# Fitting a nanobody to an XRE-family regulator

The surface covered by this nanobody had a helical face, where acidic side chains lay beside exposed aromatic ones, and a stretch of loop and short helix, rich in nonpolar residues, running toward the C terminus. It belonged to a transcriptional regulator with an XRE-family helix-turn-helix domain from Actinomycetota, and the sequence used may be only one domain of that protein. All complexes described here were modeled, and the binding outcomes were predicted from them, not measured.

Target sequence: MVLLRRYIGGVLREYRAERNLTLHEVAKPARVSKGYLSEVERGKKEASSEVLAAVAAALDVPLSQIILDVGFKMAATEGIIPDSVPADLVDRYGSELVEL

Starting nanobody: EVQLQESGGGLVQAGGSLRLSCAASGRSYRPITMGWFRQAPGKEREFVAEIIWAIGKPYYADSVKGRFTISRDNAKNTVYLQMNSLKPEDTAVYYCAARYSVLGGSEYWGQGTQVTVSS

Computed backbone of the complex, before any changes:
């Protein structure tokens, strides 16, 4: 079983790598030590909601997008991702305008 | 504003190969999905392939399974469509599409790139 903190840490590290940022460059604006951020990224520490929000802000990524990425990775491990294209997804991309 | 820029289209003989690219810009975060649609003259736009960005899970239309491969590069915010064993029926304008919301209403389209397969 892979703990939630491992998925969260992994996604945070992916975004930091994509931006070519060091641990220091993210940890400083997030007001955490780089050692703590390293342990969060490796899934060894539970980060509070406040720390997650601060790290997300330092990465310039909405926290909600981090959570969605985590959700997709967990769903894949749980085996609940569909094997075939949902019909309404194809229709939505085709020519349909979506209104709320 | 999200912008999608396609490249890699062209003229190719039947049995040949092409690789399409689509680079996304305008957001600091990843799309939910990216993919490809195509439209031949006088026909409706049809689904070709898509990928769930976070996990790299691909989906294909039956007509292209085994011949086309979709992939993505996180560092470049770019999706690729490798098209092998091309047929004249694959001739179309290929459109890149990206979705940034699970709720709908955040779909973006490129301008399209022409693929022409001669017999």
């Amino acid at each position: 079983m892979v703990l939630l903190r491992r998925y969260i840490g992994g996604v945070l590290r992916e975004y930091r790598a994509e931006r070519n940022l060091t641990l220091h460059e993210v940890a400083k604006p997030a007001r955490v030590s780089k050692g703590y951020l390293s342990e969060v990224e490796r899934g060894k520490k539970e980060a509070s909601s406040e720390v997650l929000a601060a790290v997300a802000a330092a990465l310039d990524v909405p926290l909600s997008q981090i959570i969605l990425d985590v959700g997709f990775k967990m769903a894949a491990t749980e085996g609940i991702i569909p094997d075939s294209v949902p019909a309404d997804l194809v229709d939505r991309y085709g020519s349909e305008l979506v209104e709320l | 504003e999200v912008q999608l820029q396609e490249s890699g289209g062209g003229l190719v003989q039947a049995g040949g190969s092409l690789r399409l690219s689509c680079a996304a810009s305008g957001r600091s975060y990843r799309p939910i999905t990216m993919g490809w649609f195509r439209q031949a003259p006088g026909k409706e736009r049809e689904f070709v392939a898509e990928i769930i960005w976070a996990i790299g899970k691909p989906y294909y239309a039956d007509s292209v399974k085994g011949r086309f491969t979709i992939s993505r590069d996180n560092a470049k915010n770019t999706v690729y469509l490798q098209m092998n064993s091309l047929k004249p029926e694959d001739t179309a304008v290929y459109y890149c599409a990206a979705r940034y919301s699970v709720l709908g209403g955040s779909e973006y389209w490129g301008q399209g790139t022409q693929v022409t397969v001669s017999s």

Residues are numbered sequentially along each chain, without an antibody numbering scheme. Each candidate was made by editing the running best, initially the starting nanobody.

## CDR1 and the acidic patch

The first candidate carried R30G in CDR1. The binder's R30 had formed salt bridges with target E14, E18 and D69, and had rested against target Y15, with a backbone hydrogen bond to that residue. The edit was predicted to diminish binding greatly and was discarded. No reliable bound arrangement emerged. Glycine probably left nothing to reach the acidic patch, and it may also have loosened the loop.

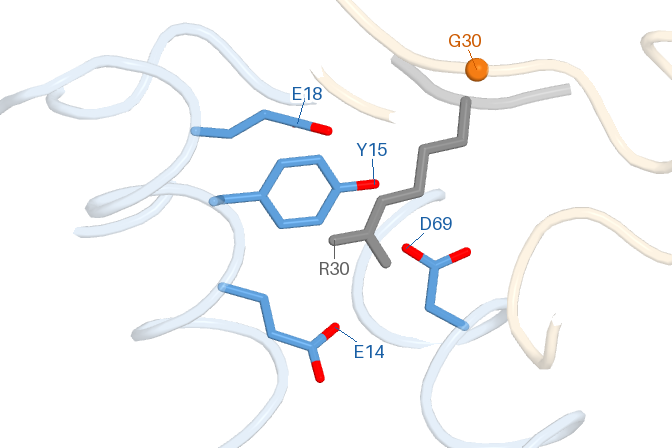
R30G beside target E14, Y15, E18 and D69, with the old side chain in gray, the new residue in orange and target residues in blue. Throughout, dashed lines are the polar contacts of just the one model drawn; only those that persist from model to model count as bonds in the text.

## CDR2 and the target's long loop

K57L replaced a CDR2 lysine that had lain against target I81 and paired with target D83. This candidate was expected to hurt binding, so lysine stayed. Its placement on the target was uncertain, but a branched, uncharged side chain may have been poorly suited to a position beside an aspartate.

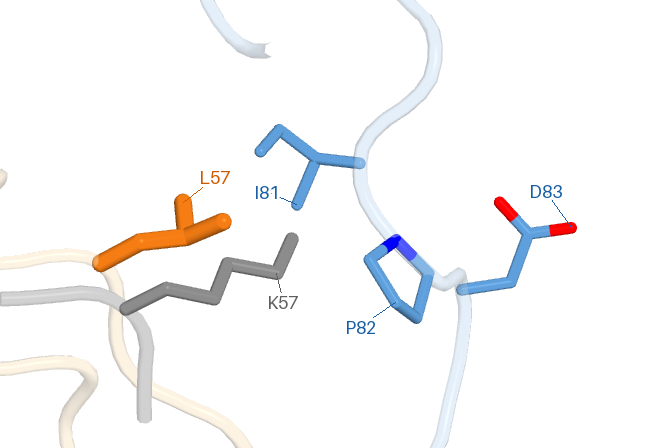
K57L with target I81, P82 and D83.

Nearby, Y59H changed a tyrosine that had stretched along target P82, D83, S84 and V85 and hydrogen-bonded to the backbone of P82. The edit was predicted to be very harmful and was not kept. The model gave no trustworthy contacts. Histidine's smaller ring probably could not both cover the loop and reach its backbone.

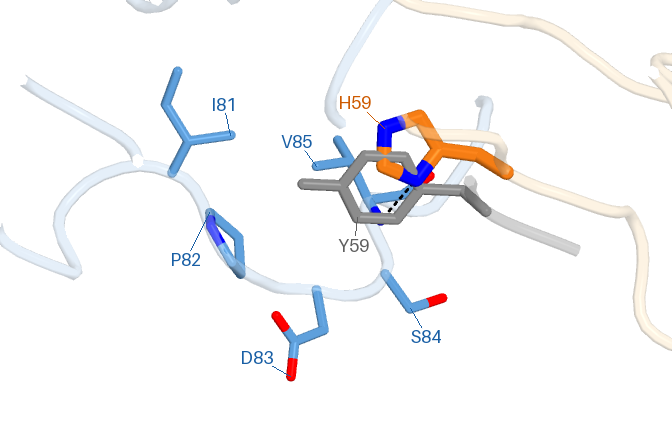
Y59H with target I81, P82, D83, S84 and V85.

The next candidate combined I55P in CDR2 with L103M in CDR3. The binder's I55 had nestled among target F72, K73, A76 and I81, whereas its L103 had only grazed target L100. Together the edits were predicted to diminish binding, and both were dropped. The complex could not be modeled with confidence. Proline may have removed nonpolar contact or distorted CDR2, although its effect could not be separated from that of methionine.

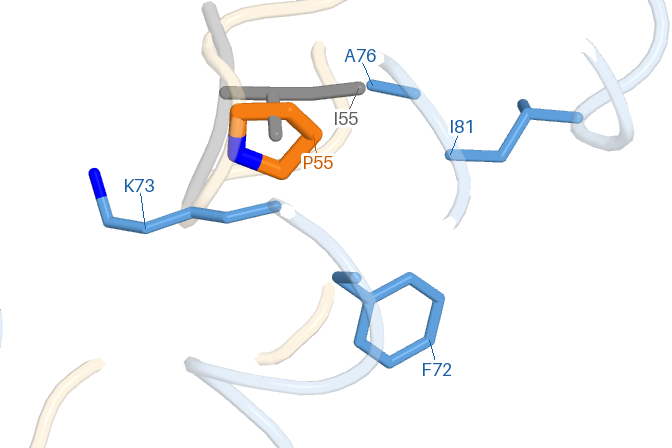
I55P with target F72, K73, A76 and I81.

## CDR3 at the rim

L103Y, made alone, put an aromatic ring in place of the leucine that had brushed target L100. It was predicted to be harmless but of no benefit, and the running best stood. The tyrosine found no lasting partner, while the binder's R99 came near the similarly charged target R92. Position 103 appeared to contribute little to the interface.

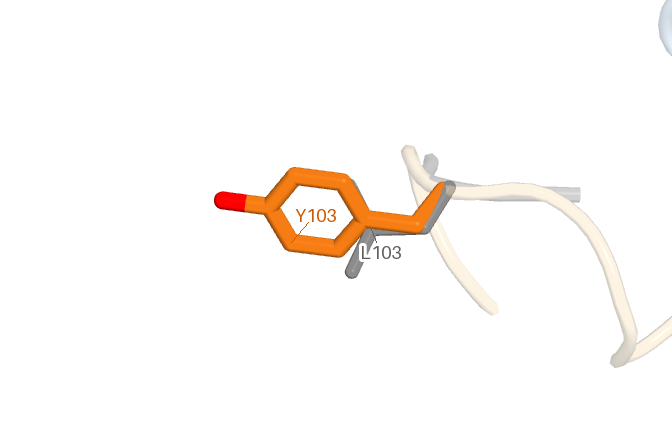
L103Y, with no target residue close enough to be drawn.

One position earlier, V102P replaced a valine that had made only glancing contact with target L68. This edit was predicted to boost binding, and the candidate became the running best. Proline settled against L68. Its ring probably fitted that nonpolar side chain more closely, and its restricted backbone may have steadied CDR3.

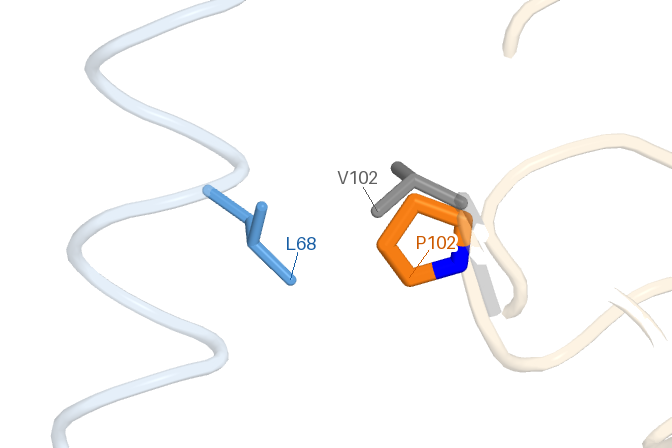
V102P with target L68.

## Across the binding face

S28T in CDR1 and E50I in CDR2 were then made together. The binder's S28 had touched target D60, hydrogen-bonded to its backbone and made a backbone hydrogen bond to target R19; its E50 had lain against target L89. The pair was predicted to be helpful and joined V102P in the running best.

Threonine kept the serine's contacts, while isoleucine met both L89 and Y93 of the target. Elsewhere, binder Y29 gained contact with target Y15, and binder K57 lost its contact and salt bridge with target D83, suggesting that this bridge was dispensable. Removing a charge from a nonpolar patch was a plausible source of the gain, but this candidate did not isolate either edit.

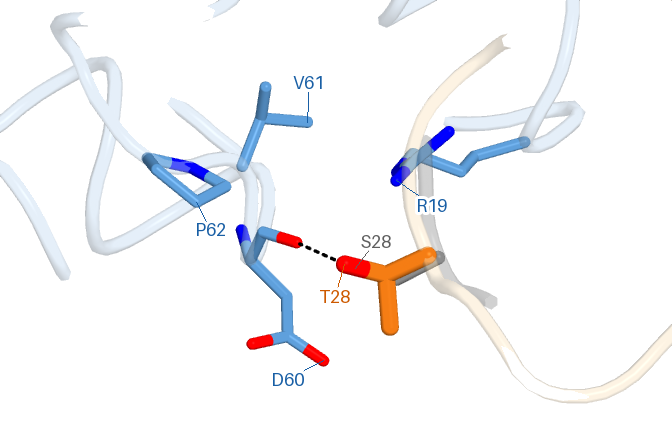
S28T with target R19, D60, V61 and P62.

Another candidate paired the reversal I50E with R99D in CDR3. The binder's I50 had contacted target L89 and Y93, and its R99 had leaned on target R92 and Y93, with a backbone hydrogen bond to the latter. The combination was expected to hurt badly and was rejected. No dependable complex was obtained. Placing carboxylates near leucine and tyrosine may have cost too much in lost hydration, though the share of each edit was unknown.

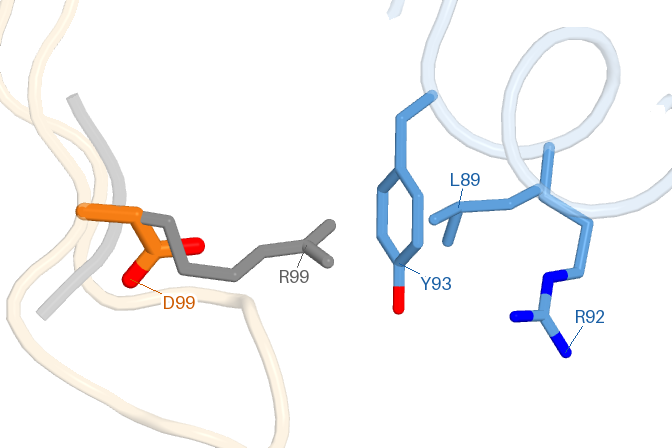
R99D with target L89, R92 and Y93.

Y59K changed the CDR2 tyrosine, which in the running best covered target P82 through P86 and still hydrogen-bonded to the P82 backbone. Lysine was predicted to diminish binding sharply, so tyrosine remained. The candidate's position on the target was unresolved. Taken with the histidine result, this suggested that the target loop favored a broad ring tipped with a hydroxyl.

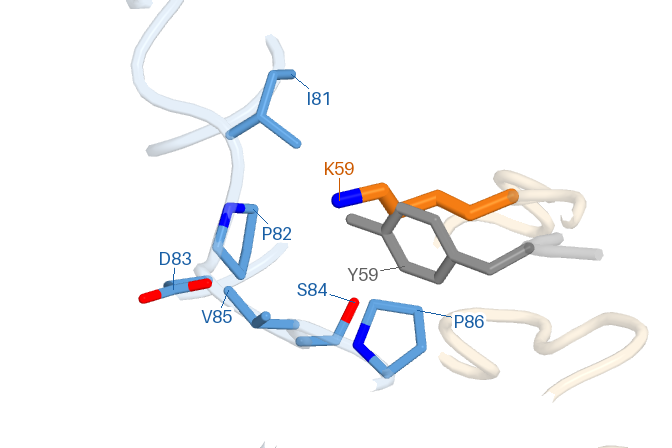
Y59K with target I81, P82, D83, S84, V85 and P86.

Y29R and T33I came together in CDR1. The tyrosine had touched target Y15, P62 and Q65, and the threonine had hydrogen-bonded to target Y93. This candidate was predicted to be harmful and was set aside. Arginine kept only the P62 contact, and isoleucine met target L89 instead of bonding to Y93. The binder also lost the packing of T28 against target D60 and of I50 against target Y93, along with the backbone hydrogen bond from R30 to target Y15. Either edit could have disturbed the fit.

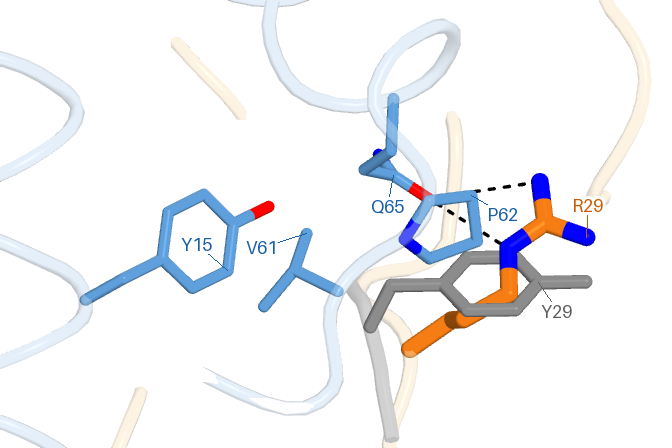
Y29R with target Y15, V61, P62 and Q65.

R99V shortened and neutralized the CDR3 arginine that had lain against target R92 and Y93 and made a backbone hydrogen bond to Y93. The edit was expected to help and was carried into the running best. Valine touched both residues, though without that hydrogen bond, and binder E107 eased away from Y93. The framework gained contacts with the target's tail: binder R45 formed a backbone-to-backbone hydrogen bond with target V98, binder E46 touched V98, and binder F47 reached target L100. Valine probably preserved nonpolar contact while removing a positive charge from beside R92.

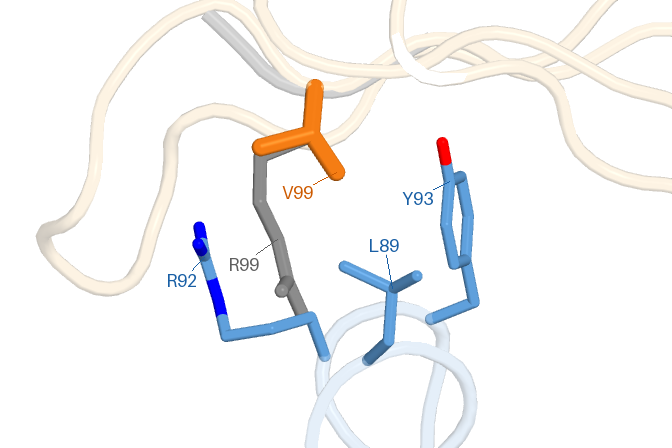
R99V with target L89, R92 and Y93.

## The helical face around target E18

The following candidate joined R30K in CDR1 to S101G in CDR3. The binder's R30 had retained its salt bridges to target E14, E18 and D69 and its contacts with Y15, while its S101 had made a backbone hydrogen bond to target R92. The edits were predicted to diminish binding, and neither was kept.

Glycine preserved the backbone bond, but lysine paired only with E18. Among other shifts, binder I50 left target V90 and Y93 for L89. The cause might have been lysine's fit, a more flexible CDR3, or both.

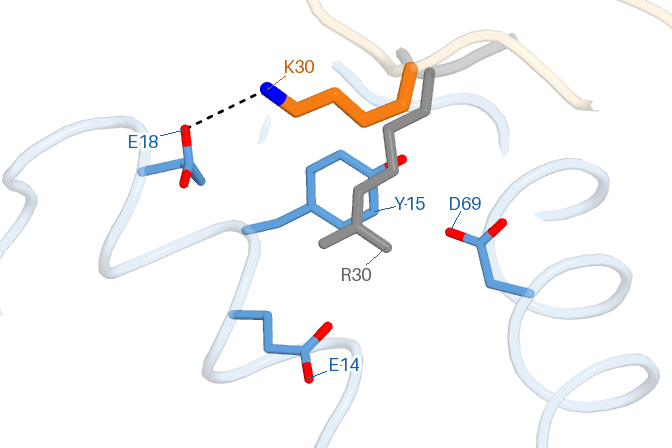
R30K with target E14, Y15, E18 and D69.

R30H alone replaced the same arginine, with its links to target E14, Y15, E18 and D69. Histidine was predicted to leave binding about unchanged, and the running best kept arginine. The new ring lay against E18 and hydrogen-bonded to it. Binder I50 gained target L89, while binder E46 lost target V98. These contacts did not explain why losing the salt bridges cost so little, but the outcome suggested that the full charged network was not essential.

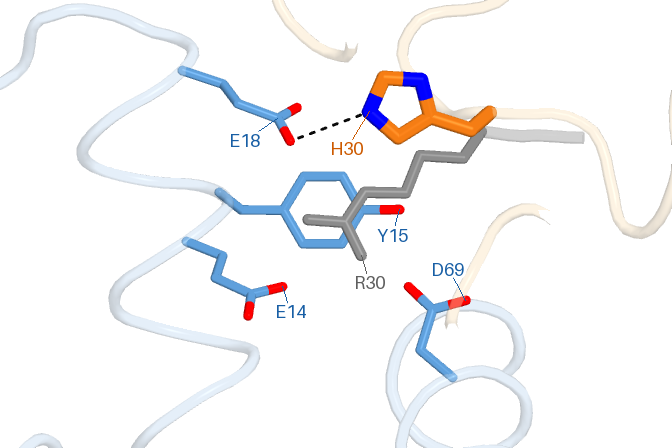
R30H with target E14, Y15, E18 and D69.

## The patch around target Y93

T33L changed a CDR1 threonine that by then held target Y93 through both backbone and side-chain hydrogen bonds. It was predicted to be very harmful, and threonine was retained. Leucine made neither bond and only skimmed target L89. Although binder I50 gained L89 and binder E107 gained Y93, the framework contacts with target V98 and L100 disappeared. The site probably needed a small hydroxyl-bearing side chain, a reading consistent with the earlier candidate containing T33I.

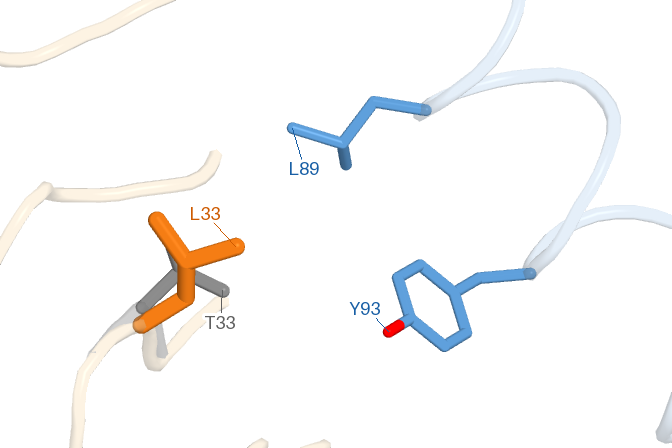
T33L with target L89 and Y93.

I50E, this time alone, restored glutamate where isoleucine had rested against target V90 and Y93. The reversal was expected to hurt severely and was not adopted. Glutamate made only faint contact with target L89 and Y93. Binder K57 regained its salt bridge to target D83 and binder W109 reached target L97, but binder E46, F47 and Y59 lost target V98, L100 and L89, respectively. With position 50 isolated, the result supported the inference that this patch preferred a hydrocarbon side chain to a carboxylate.

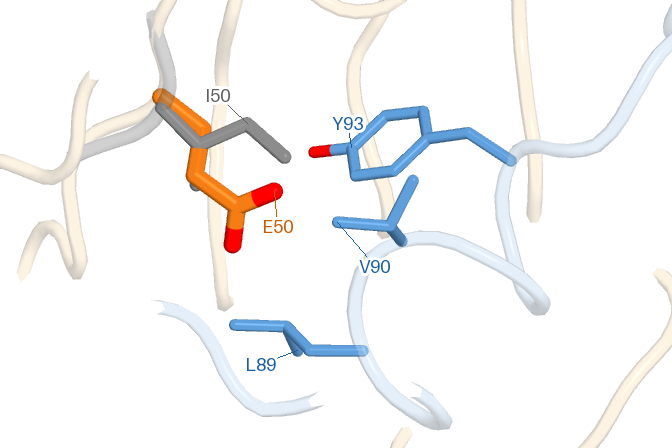
I50E with target L89, V90 and Y93.

T33I was also combined with E107W in CDR3. The threonine had hydrogen-bonded to target Y93, and the glutamate had sat just within reach of target R92 and Y93. This pair was predicted to diminish binding greatly, leaving the running best unchanged. Tryptophan lay against Y93, but isoleucine scarcely met target L89 and Y93. The framework again lost target V98 and L100, while binder K57 gained target D83 and binder W109 gained target L97. Loss of the threonine's bonds was a likely cause, as in the other candidates edited at position 33, though the bulky tryptophan may have contributed.

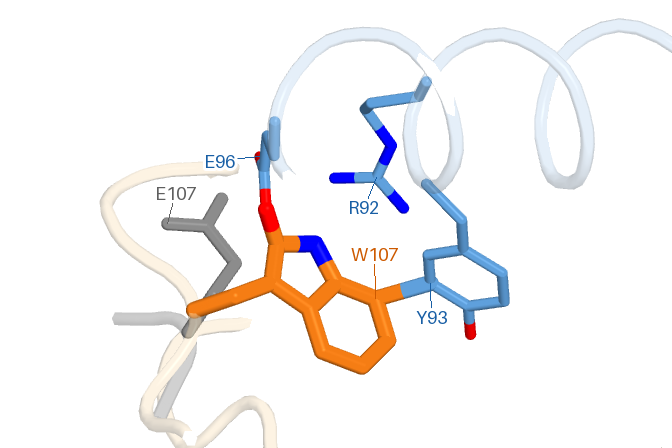
E107W with target R92, Y93 and E96.

## The whole interface

The best design overall carried S28T, E50I, R99V and V102P. Together these edits were predicted to boost binding greatly over the start, and the interface was modeled with confidence.

Final nanobody: EVQLQESGGGLVQAGGSLRLSCAASGRTYRPITMGWFRQAPGKEREFVAIIIWAIGKPYYADSVKGRFTISRDNAKNTVYLQMNSLKPEDTAVYYCAAVYSPLGGSEYWGQGTQVTVSS

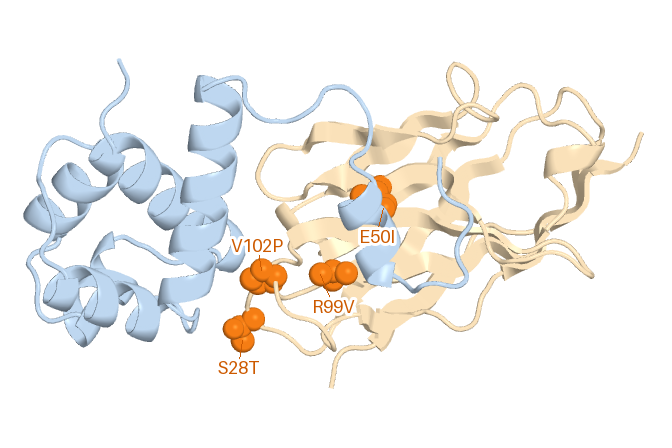
The whole final complex, with the target in pale blue, the binder in pale orange and the side chains that differ from the start as orange spheres.

Around target V90, R92 and Y93, the predictions favored a binder with nonpolar side chains at positions 50 and 99 and a small, hydrogen-bonding threonine at 33. They also favored proline at 102, tyrosine at 59 along the target's P82 to P86 loop, and lysine over leucine at 57. At the acidic patch, either arginine or histidine served at binder position 30. Binder T28, Y29 and I55 also belonged to the favored interface, although their positions were edited only in pairs.

The changes to avoid, according to the predictions, were removing the side chain at 30, placing an acid at 50, exchanging the tyrosine at 59 for histidine or lysine, and replacing the threonine at 33 with a larger nonpolar residue.